# Substitutions in a minibinder against a winged helix-turn-helix regulator

The target is a winged helix-turn-helix transcriptional regulator from Alphaproteobacteria: MADEKRIDKVLHVWVRLIRAQDSVVRKVEAAVKAKGLPPIAWYDVLLELSREGGRKLRPVELEKELLVAQYNLSRLLDRMEAAGLIERVACPGDGRGQMIQATSEGRAMQKRIWPAYRDAIAEHVAPDLSEKDLEQLAKHLGAIGGYLRPGGCGN

The starting design is an 87-residue minibinder: MSREEHERFIRKAEELVRRYEEAFGLPEGPEDGSTGAGFLRRLLKAIRRADSLEEAERAYQRALAFAEGRADADPEFRRLFEEVMAR

Predicted structure:
Amino acid sequence: MADEKRIDKVLHVWVRLIRAQDSVVRKVEAAVKAKGLPPIAWYDVLLELSREGGRKLRPVELEKELLVAQYNLSRLLDRMEAAGLIERVACPGDGRGQMIQATSEGRAMQKRIWPAYRDAIAEHVAPDLSEKDLEQLAKHLGAIGGYLRPGGCGN
Amino acid sequence: MSREEHERFIRKAEELVRRYEEAFGLPEGPEDGSTGAGFLRRLLKAIRRADSLEEAERAYQRALAFAEGRADADPEFRRLFEEVMAR
């Protein structure tokens, strides 16, 4: 009985987590689309490459950093490279490996997308929650998504 | 550089920009790039000013790749994009 009540609450959280992510991403994407800007995934890539004043990443490293998993990251990167927003460079000391970095136009595109993306997030991600509730929500979501369980936590 | 081929890239890019603006609305900033249409207009300008056919083609291919990126995320726009390519 007690375990069933807890499982019902966990199920409720699970369903709402999945549906909220889908709903919010669709709305934010629609706002960016309305300005004809690239998909949010392009911003994600450019953001990760812009960190620490600009960095080079291998595709597998970049994939781990992206906010939303990409079904076909290789195709997305090929499009961005063909559009002149990123470039592939040789890995130091490795003639076969390639790293990704943003071009100057890619850094400029990141800045163009940000206002539309920021405003869409503000409008659609929990606009009616107080700052205190937002802080608590972010804390709980971080706990759900933020750790590995190497055999001793949360049994 | 072949003037006929250069003008062909210009016409293709002009049609691409027109279709893009129709699909996604109009902000007019000529080169600020605050919209996707603004970015494409900068590339159209580069095509018009190109010193070689290779340079014009490269700028056109960038515009095309940018539009294809949008089409990857929006299947409805892919149909408009394909209509430009068929011309």

The target site includes a helix end and loop from K33 to P39, a patch running from the basic R75 and R79 to the small A82, A83 and G84, and a helix bearing E105, M109 and R112. Nothing here was measured in the laboratory: all structures and effects on binding are model predictions. Each round alters the best design so far, called the template, and is compared with it.

## Round 1: R70Y

What happens when tyrosine replaces R70 in the binder's helix 3?

The modelled interaction gets weaker, so the starting design remains the template. R70 lies against target K33 and hydrogen-bonds to the backbone of target L37. Tyrosine keeps that bond and rests on target L37, P38 and P39, but leaves K33. Contacts gained elsewhere, including binder F66 with target W42, apparently do not compensate.

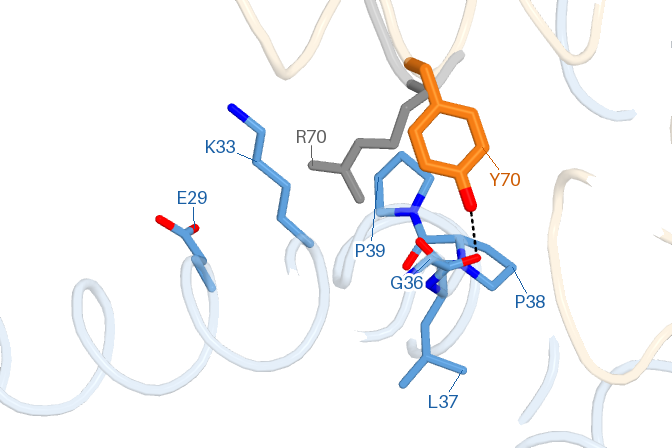
R70Y, with the old side chain gray, the new one orange and target residues, including K33 and L37 to P39, blue. Dashes in these pictures mark polar contacts in a single prediction; the discussion ignores those that don't recur across predictions.

## Round 2: D32L

How does leucine fare in place of the binder's loop residue D32?

It scores far below the template and is dropped. D32 hydrogen-bonds to target R112 through its backbone, whereas the variant cannot be placed reliably on the target. Leucine has the same backbone groups, so aspartate may matter by shaping the loop or complementing the arginine's charge.

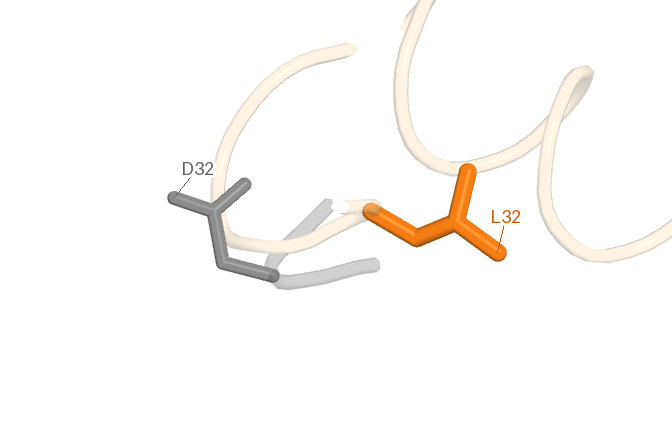
D32L overlaid on the template's pose, with no target residue near enough to draw.

## Round 3: G33E and R62W

What follows from combining G33E in the binder's loop with R62W in helix 3?

This variant is expected to be a much weaker binder and is set aside. G33 only grazes target R112, while R62 rests on target A83 and G84. Afterwards, no dependable binding arrangement emerges. Lost loop flexibility or tryptophan's bulk could be responsible.

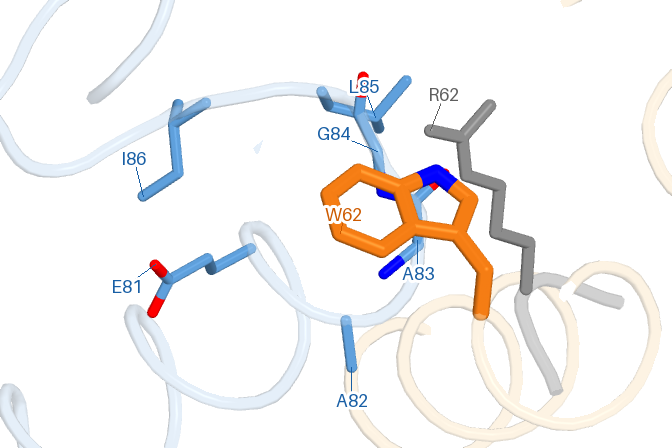
R62W overlaid on the template's pose, beside target E81 to I86.

## Round 4: A65Y

What does tyrosine do at A65 in the binder's helix 3?

The modelled interaction becomes far weaker, and alanine stays. Its methyl group fits against target A82 and A83, whereas the tyrosine variant has no trustworthy placement. The helices probably approach too closely to admit a ring.

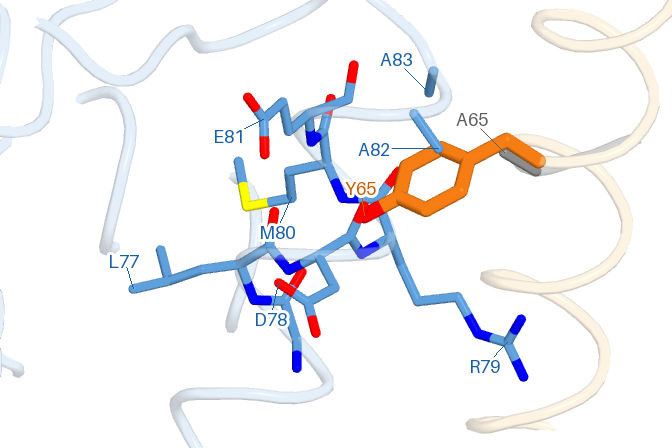
A65Y superimposed on the template's pose, with target L76 to A83.

## Round 5: A65R

How does the more flexible arginine fare at that same binder position?

It too scores far below the template and is discarded. Alanine's fit against target A82 and A83 gives way to an uncertain complex. Two chemically different large residues fare alike, which suggests that space is the constraint.

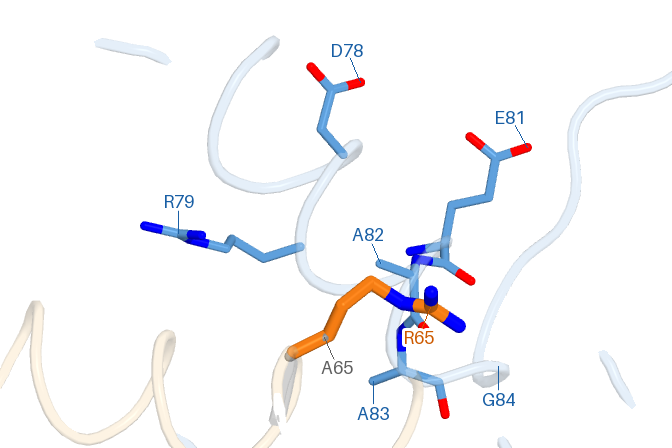
A65R overlaid on the template's pose, near target R79, A82 and A83.

## Round 6: R70K

What is the effect of exchanging the binder's R70 for lysine?

The variant is expected to be a far weaker binder, so arginine remains. With no reliable placement, the old contacts with target K33 and L37 cannot be traced. Positive charge alone seems insufficient; arginine's reach and broad hydrogen-bonding group may suit this backbone better.

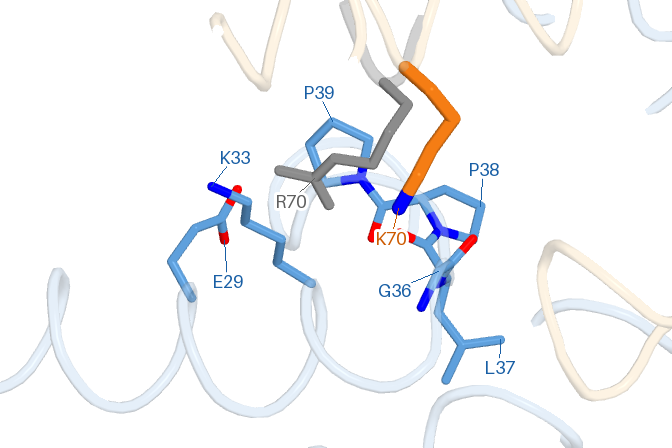
R70K superimposed on the template's pose, near target K33 and G36 to P39.

## Round 7: F39M and R62D

How does the binder respond to F39M in helix 2 together with R62D in helix 3?

The modelled interaction weakens sharply, and neither is kept. F39 lies against target E105 and M109, and R62 against target A83 and G84; the variant's position is unresolved. Losing either the flat ring or the long arginine could remove useful packing.

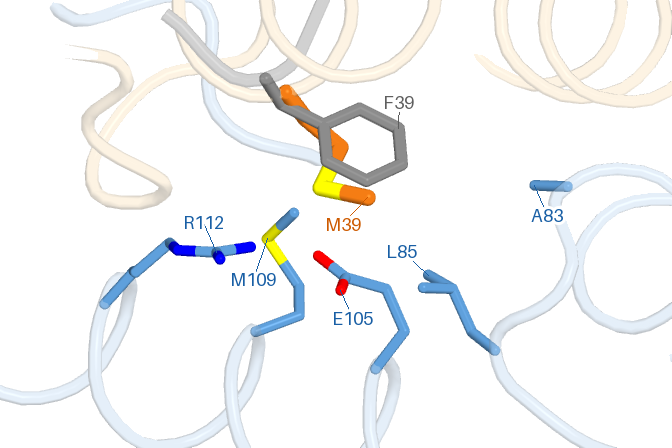
F39M overlaid on the template's pose, near target E105, M109 and R112.

## Round 8: F39N and R70F

What if the binder takes asparagine at F39 and phenylalanine at R70?

The pair scores far below the template, which stands. No credible complex is predicted. Asparagine offers less nonpolar surface to target M109, and phenylalanine's side chain cannot hydrogen-bond to target L37, so either could contribute.

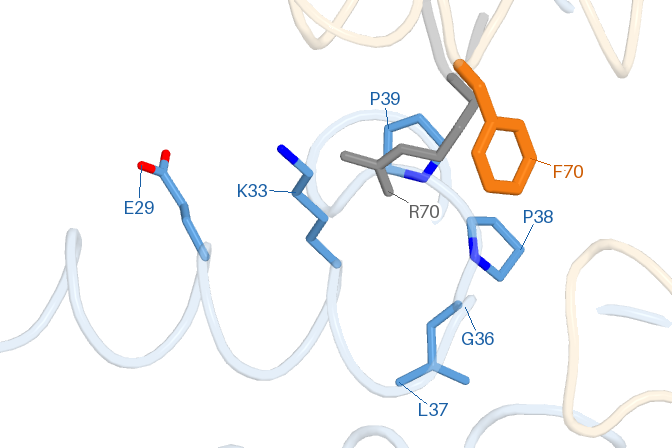
R70F with target E29, K33 and G36 to P39.

## Round 9: R70Y and D72E

What comes of pairing R70Y with D72E, also in the binder's helix 3?

The result is expected to be a much weaker binder and is not retained. D72 forms salt bridges with target R75 and R79, but the variant's contacts are uncertain. R70Y alone costs less, suggesting that the longer glutamate adds a penalty, at least alongside tyrosine.

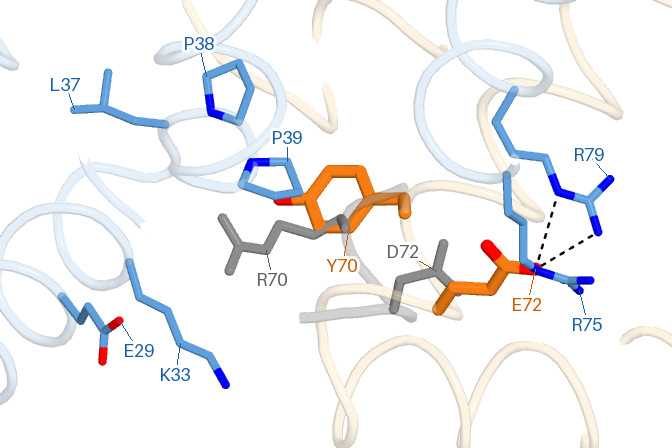
R70Y and D72E with target residues including K33, L37, R75 and R79.

## Round 10: R19L

What happens when leucine replaces R19 in the binder's helix 1?

The modelled interaction gets much stronger, and this variant becomes the template. Neither residue makes lasting contact with the target, so contacts do not explain the gain. Leucine might stabilize the binder's fold, or removing a positive charge might help near a basic site.

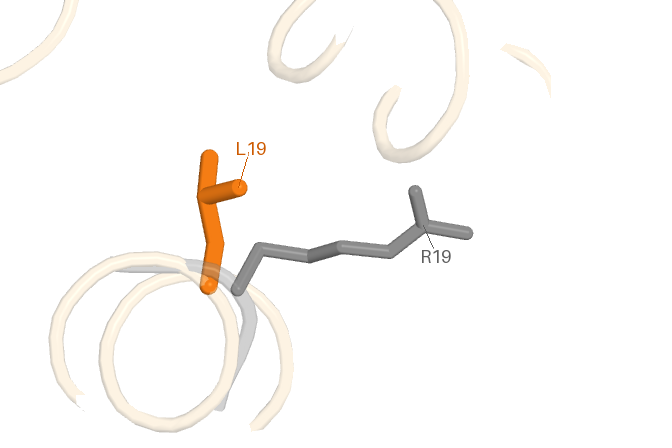
R19L, with no target residue close enough to show.

## Round 11: E68D

How does shortening E68 to aspartate in the binder's helix 3 turn out?

The variant scores below the template, so glutamate stays. Both acids lie against target R79 and form a salt bridge with it, leaving the difference unexplained by contacts. Glutamate's extra length may allow better geometry.

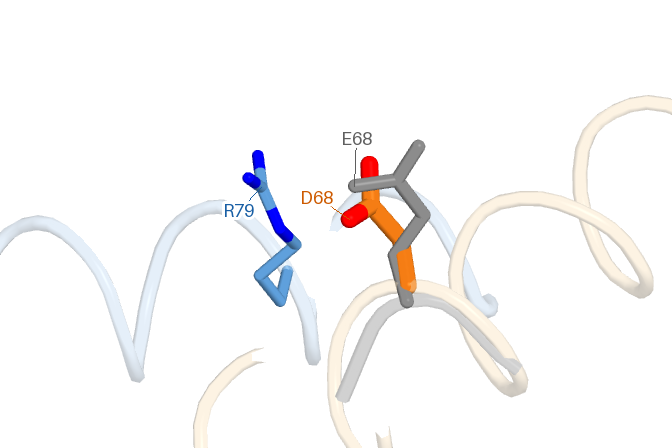
E68D beside target R79.

## Round 12: F24K and F39Y

What do F24K in the binder's helix 1 and F39Y in helix 2 do together?

They make the modelled interaction far weaker and are dropped. F24 covers target K33 and G36, and F39 meets target E105 and M109; the variant finds no convincing placement. Lysine may be repelled by target K33, or tyrosine's hydroxyl may fit poorly.

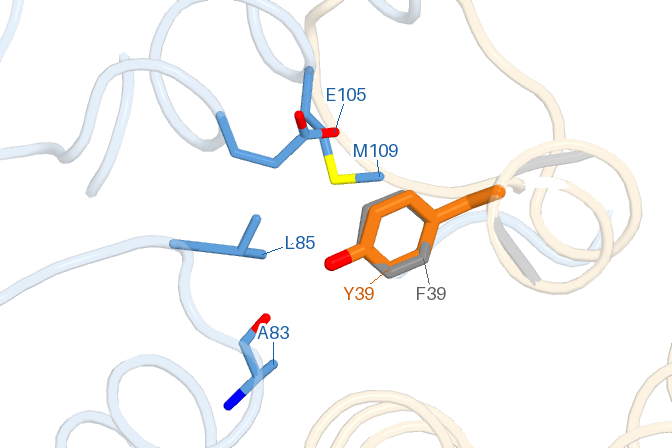
F39Y overlaid on the template's pose, with target A83, L85, E105 and M109.

## Round 13: R62H and D72Y

How do R62H and D72Y, both in the binder's helix 3, compare with the template?

They score far below it, and it stays unchanged. The variant's contacts cannot be read reliably. Tyrosine lacks the charge for D72's salt bridges to target R75 and R79, and histidine may cover target A83 and G84 less well, but their effects cannot be separated.

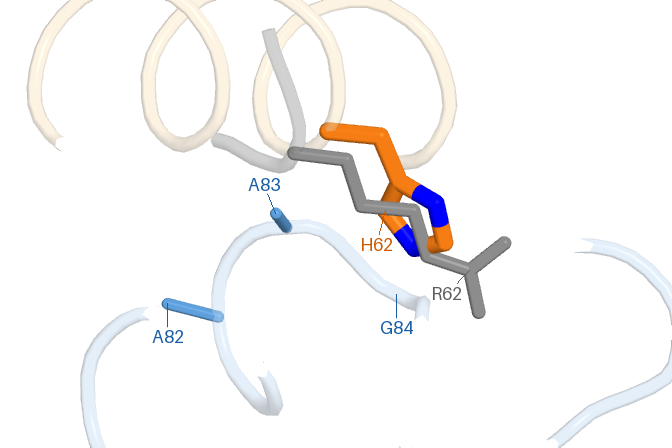
R62H beside target A82, A83 and G84.

## Round 14: F39Q

What does glutamine alone do at the binder's F39?

The variant is expected to be a far weaker binder, so phenylalanine is retained. The ring's packing against target E105 and M109 gives way to an ill-defined complex. This substitution isolates position 39 and suggests that its nonpolar surface matters.

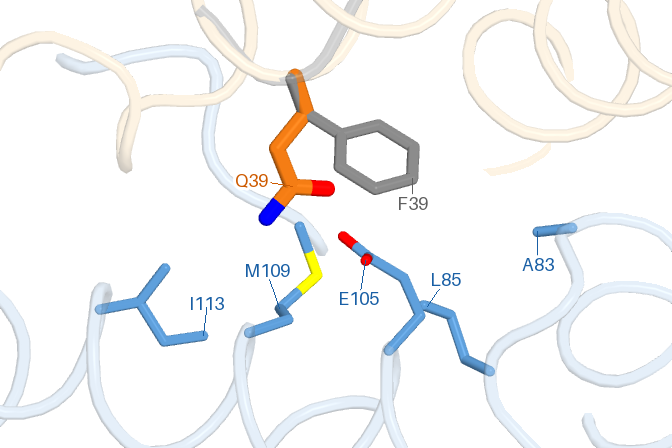
F39Q superimposed on the template's pose, near target L85, E105 and M109.

## Round 15: S34I

What follows when isoleucine replaces S34 in the binder's loop?

It scores about level with the template and is not adopted. Serine only brushes target L37, R112 and I113, and isoleucine stays similarly loose against the first two. Neither seems to contribute much to the interface.

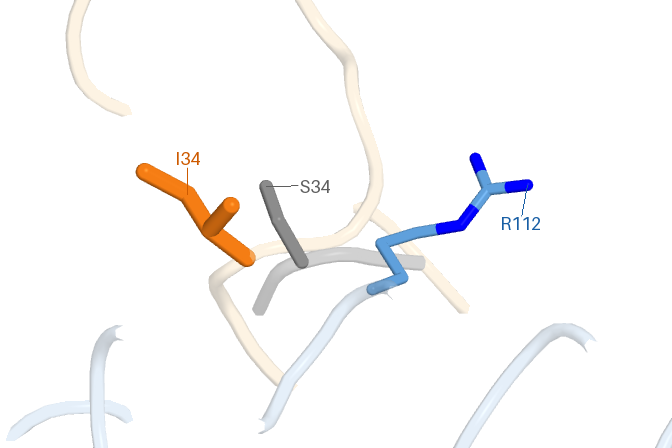
S34I near target R112.

## Round 16: G33D and Q61R

What results from G33D in the binder's loop plus Q61R in helix 3?

The modelled interaction gets stronger, and both join R19L in the template. Before and after, position 33 only skims target R112 and position 61 target A82; a faint contact with target I113 disappears. Aspartate may complement R112's charge, but neither substitution can be credited alone.

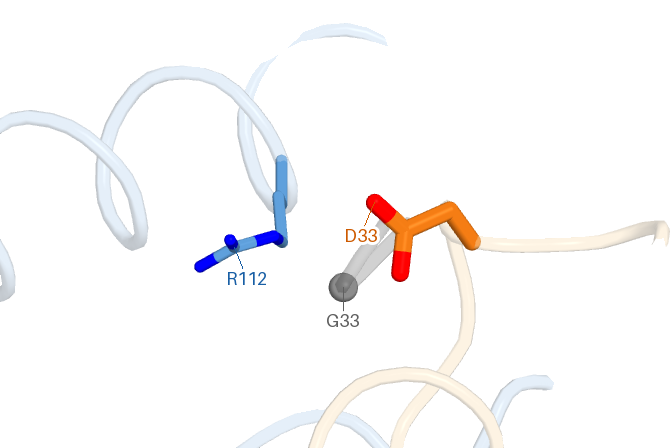
G33D near target R112, with the earlier binder overlaid on the new pose.

## Round 17: F24G

What happens when the binder's F24 in helix 1 becomes glycine?

The variant scores far below the template and is discarded. The ring rests on target K33 and G36, whereas glycine hardly reaches target A34 to G36. Binder G25 gains a backbone hydrogen bond to target A34, but binder L26 loses target K35, and binder R70 loses target K33 and L37. The ring probably supports these neighboring contacts.

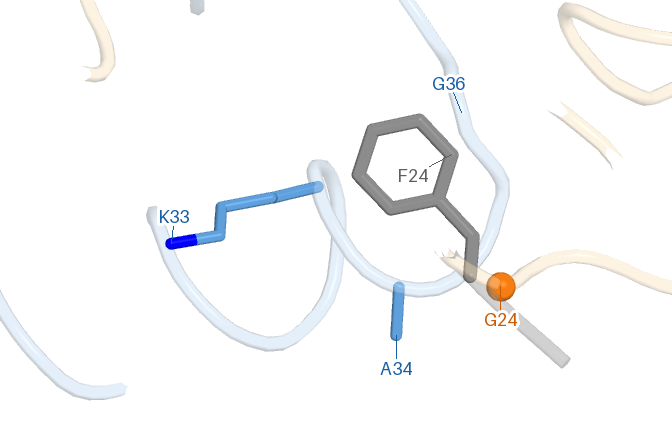
F24G with target K33, A34 and G36.

## The design with R19L, G33D and Q61R

The best design overall, which scores far above the start and has a confidently predicted interface, is: MSREEHERFIRKAEELVRLYEEAFGLPEGPEDDSTGAGFLRRLLKAIRRADSLEEAERAYRRALAFAEGRADADPEFRRLFEEVMAR

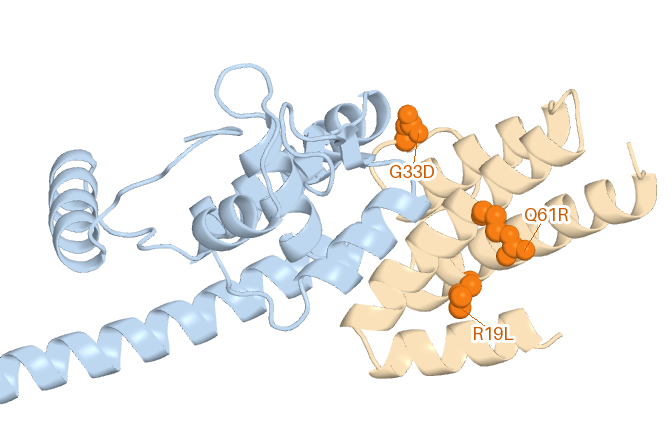
The final complex, with the target pale blue, the binder pale orange and the R19L, G33D and Q61R side chains as orange spheres.

The predictions favor a binder with phenylalanine at 24 against target K33 and G36, phenylalanine at 39 against target E105 and M109, and a small residue at 65 facing target A82 and A83. They prefer arginine at 70 for the backbone of the target's loop, and the acids E68 and D72 for the target's R75 and R79 patch. Binder R62 covers target A83 and G84, although it and D72 are varied only in pairs.

Beyond that core, the predictions favor binder L19, D32, and D33 together with R61. The changes to avoid are bulk at 65, removal of the rings at 24 or 39, leucine at 32, tyrosine at 70, and even the charge-preserving R70K and E68D.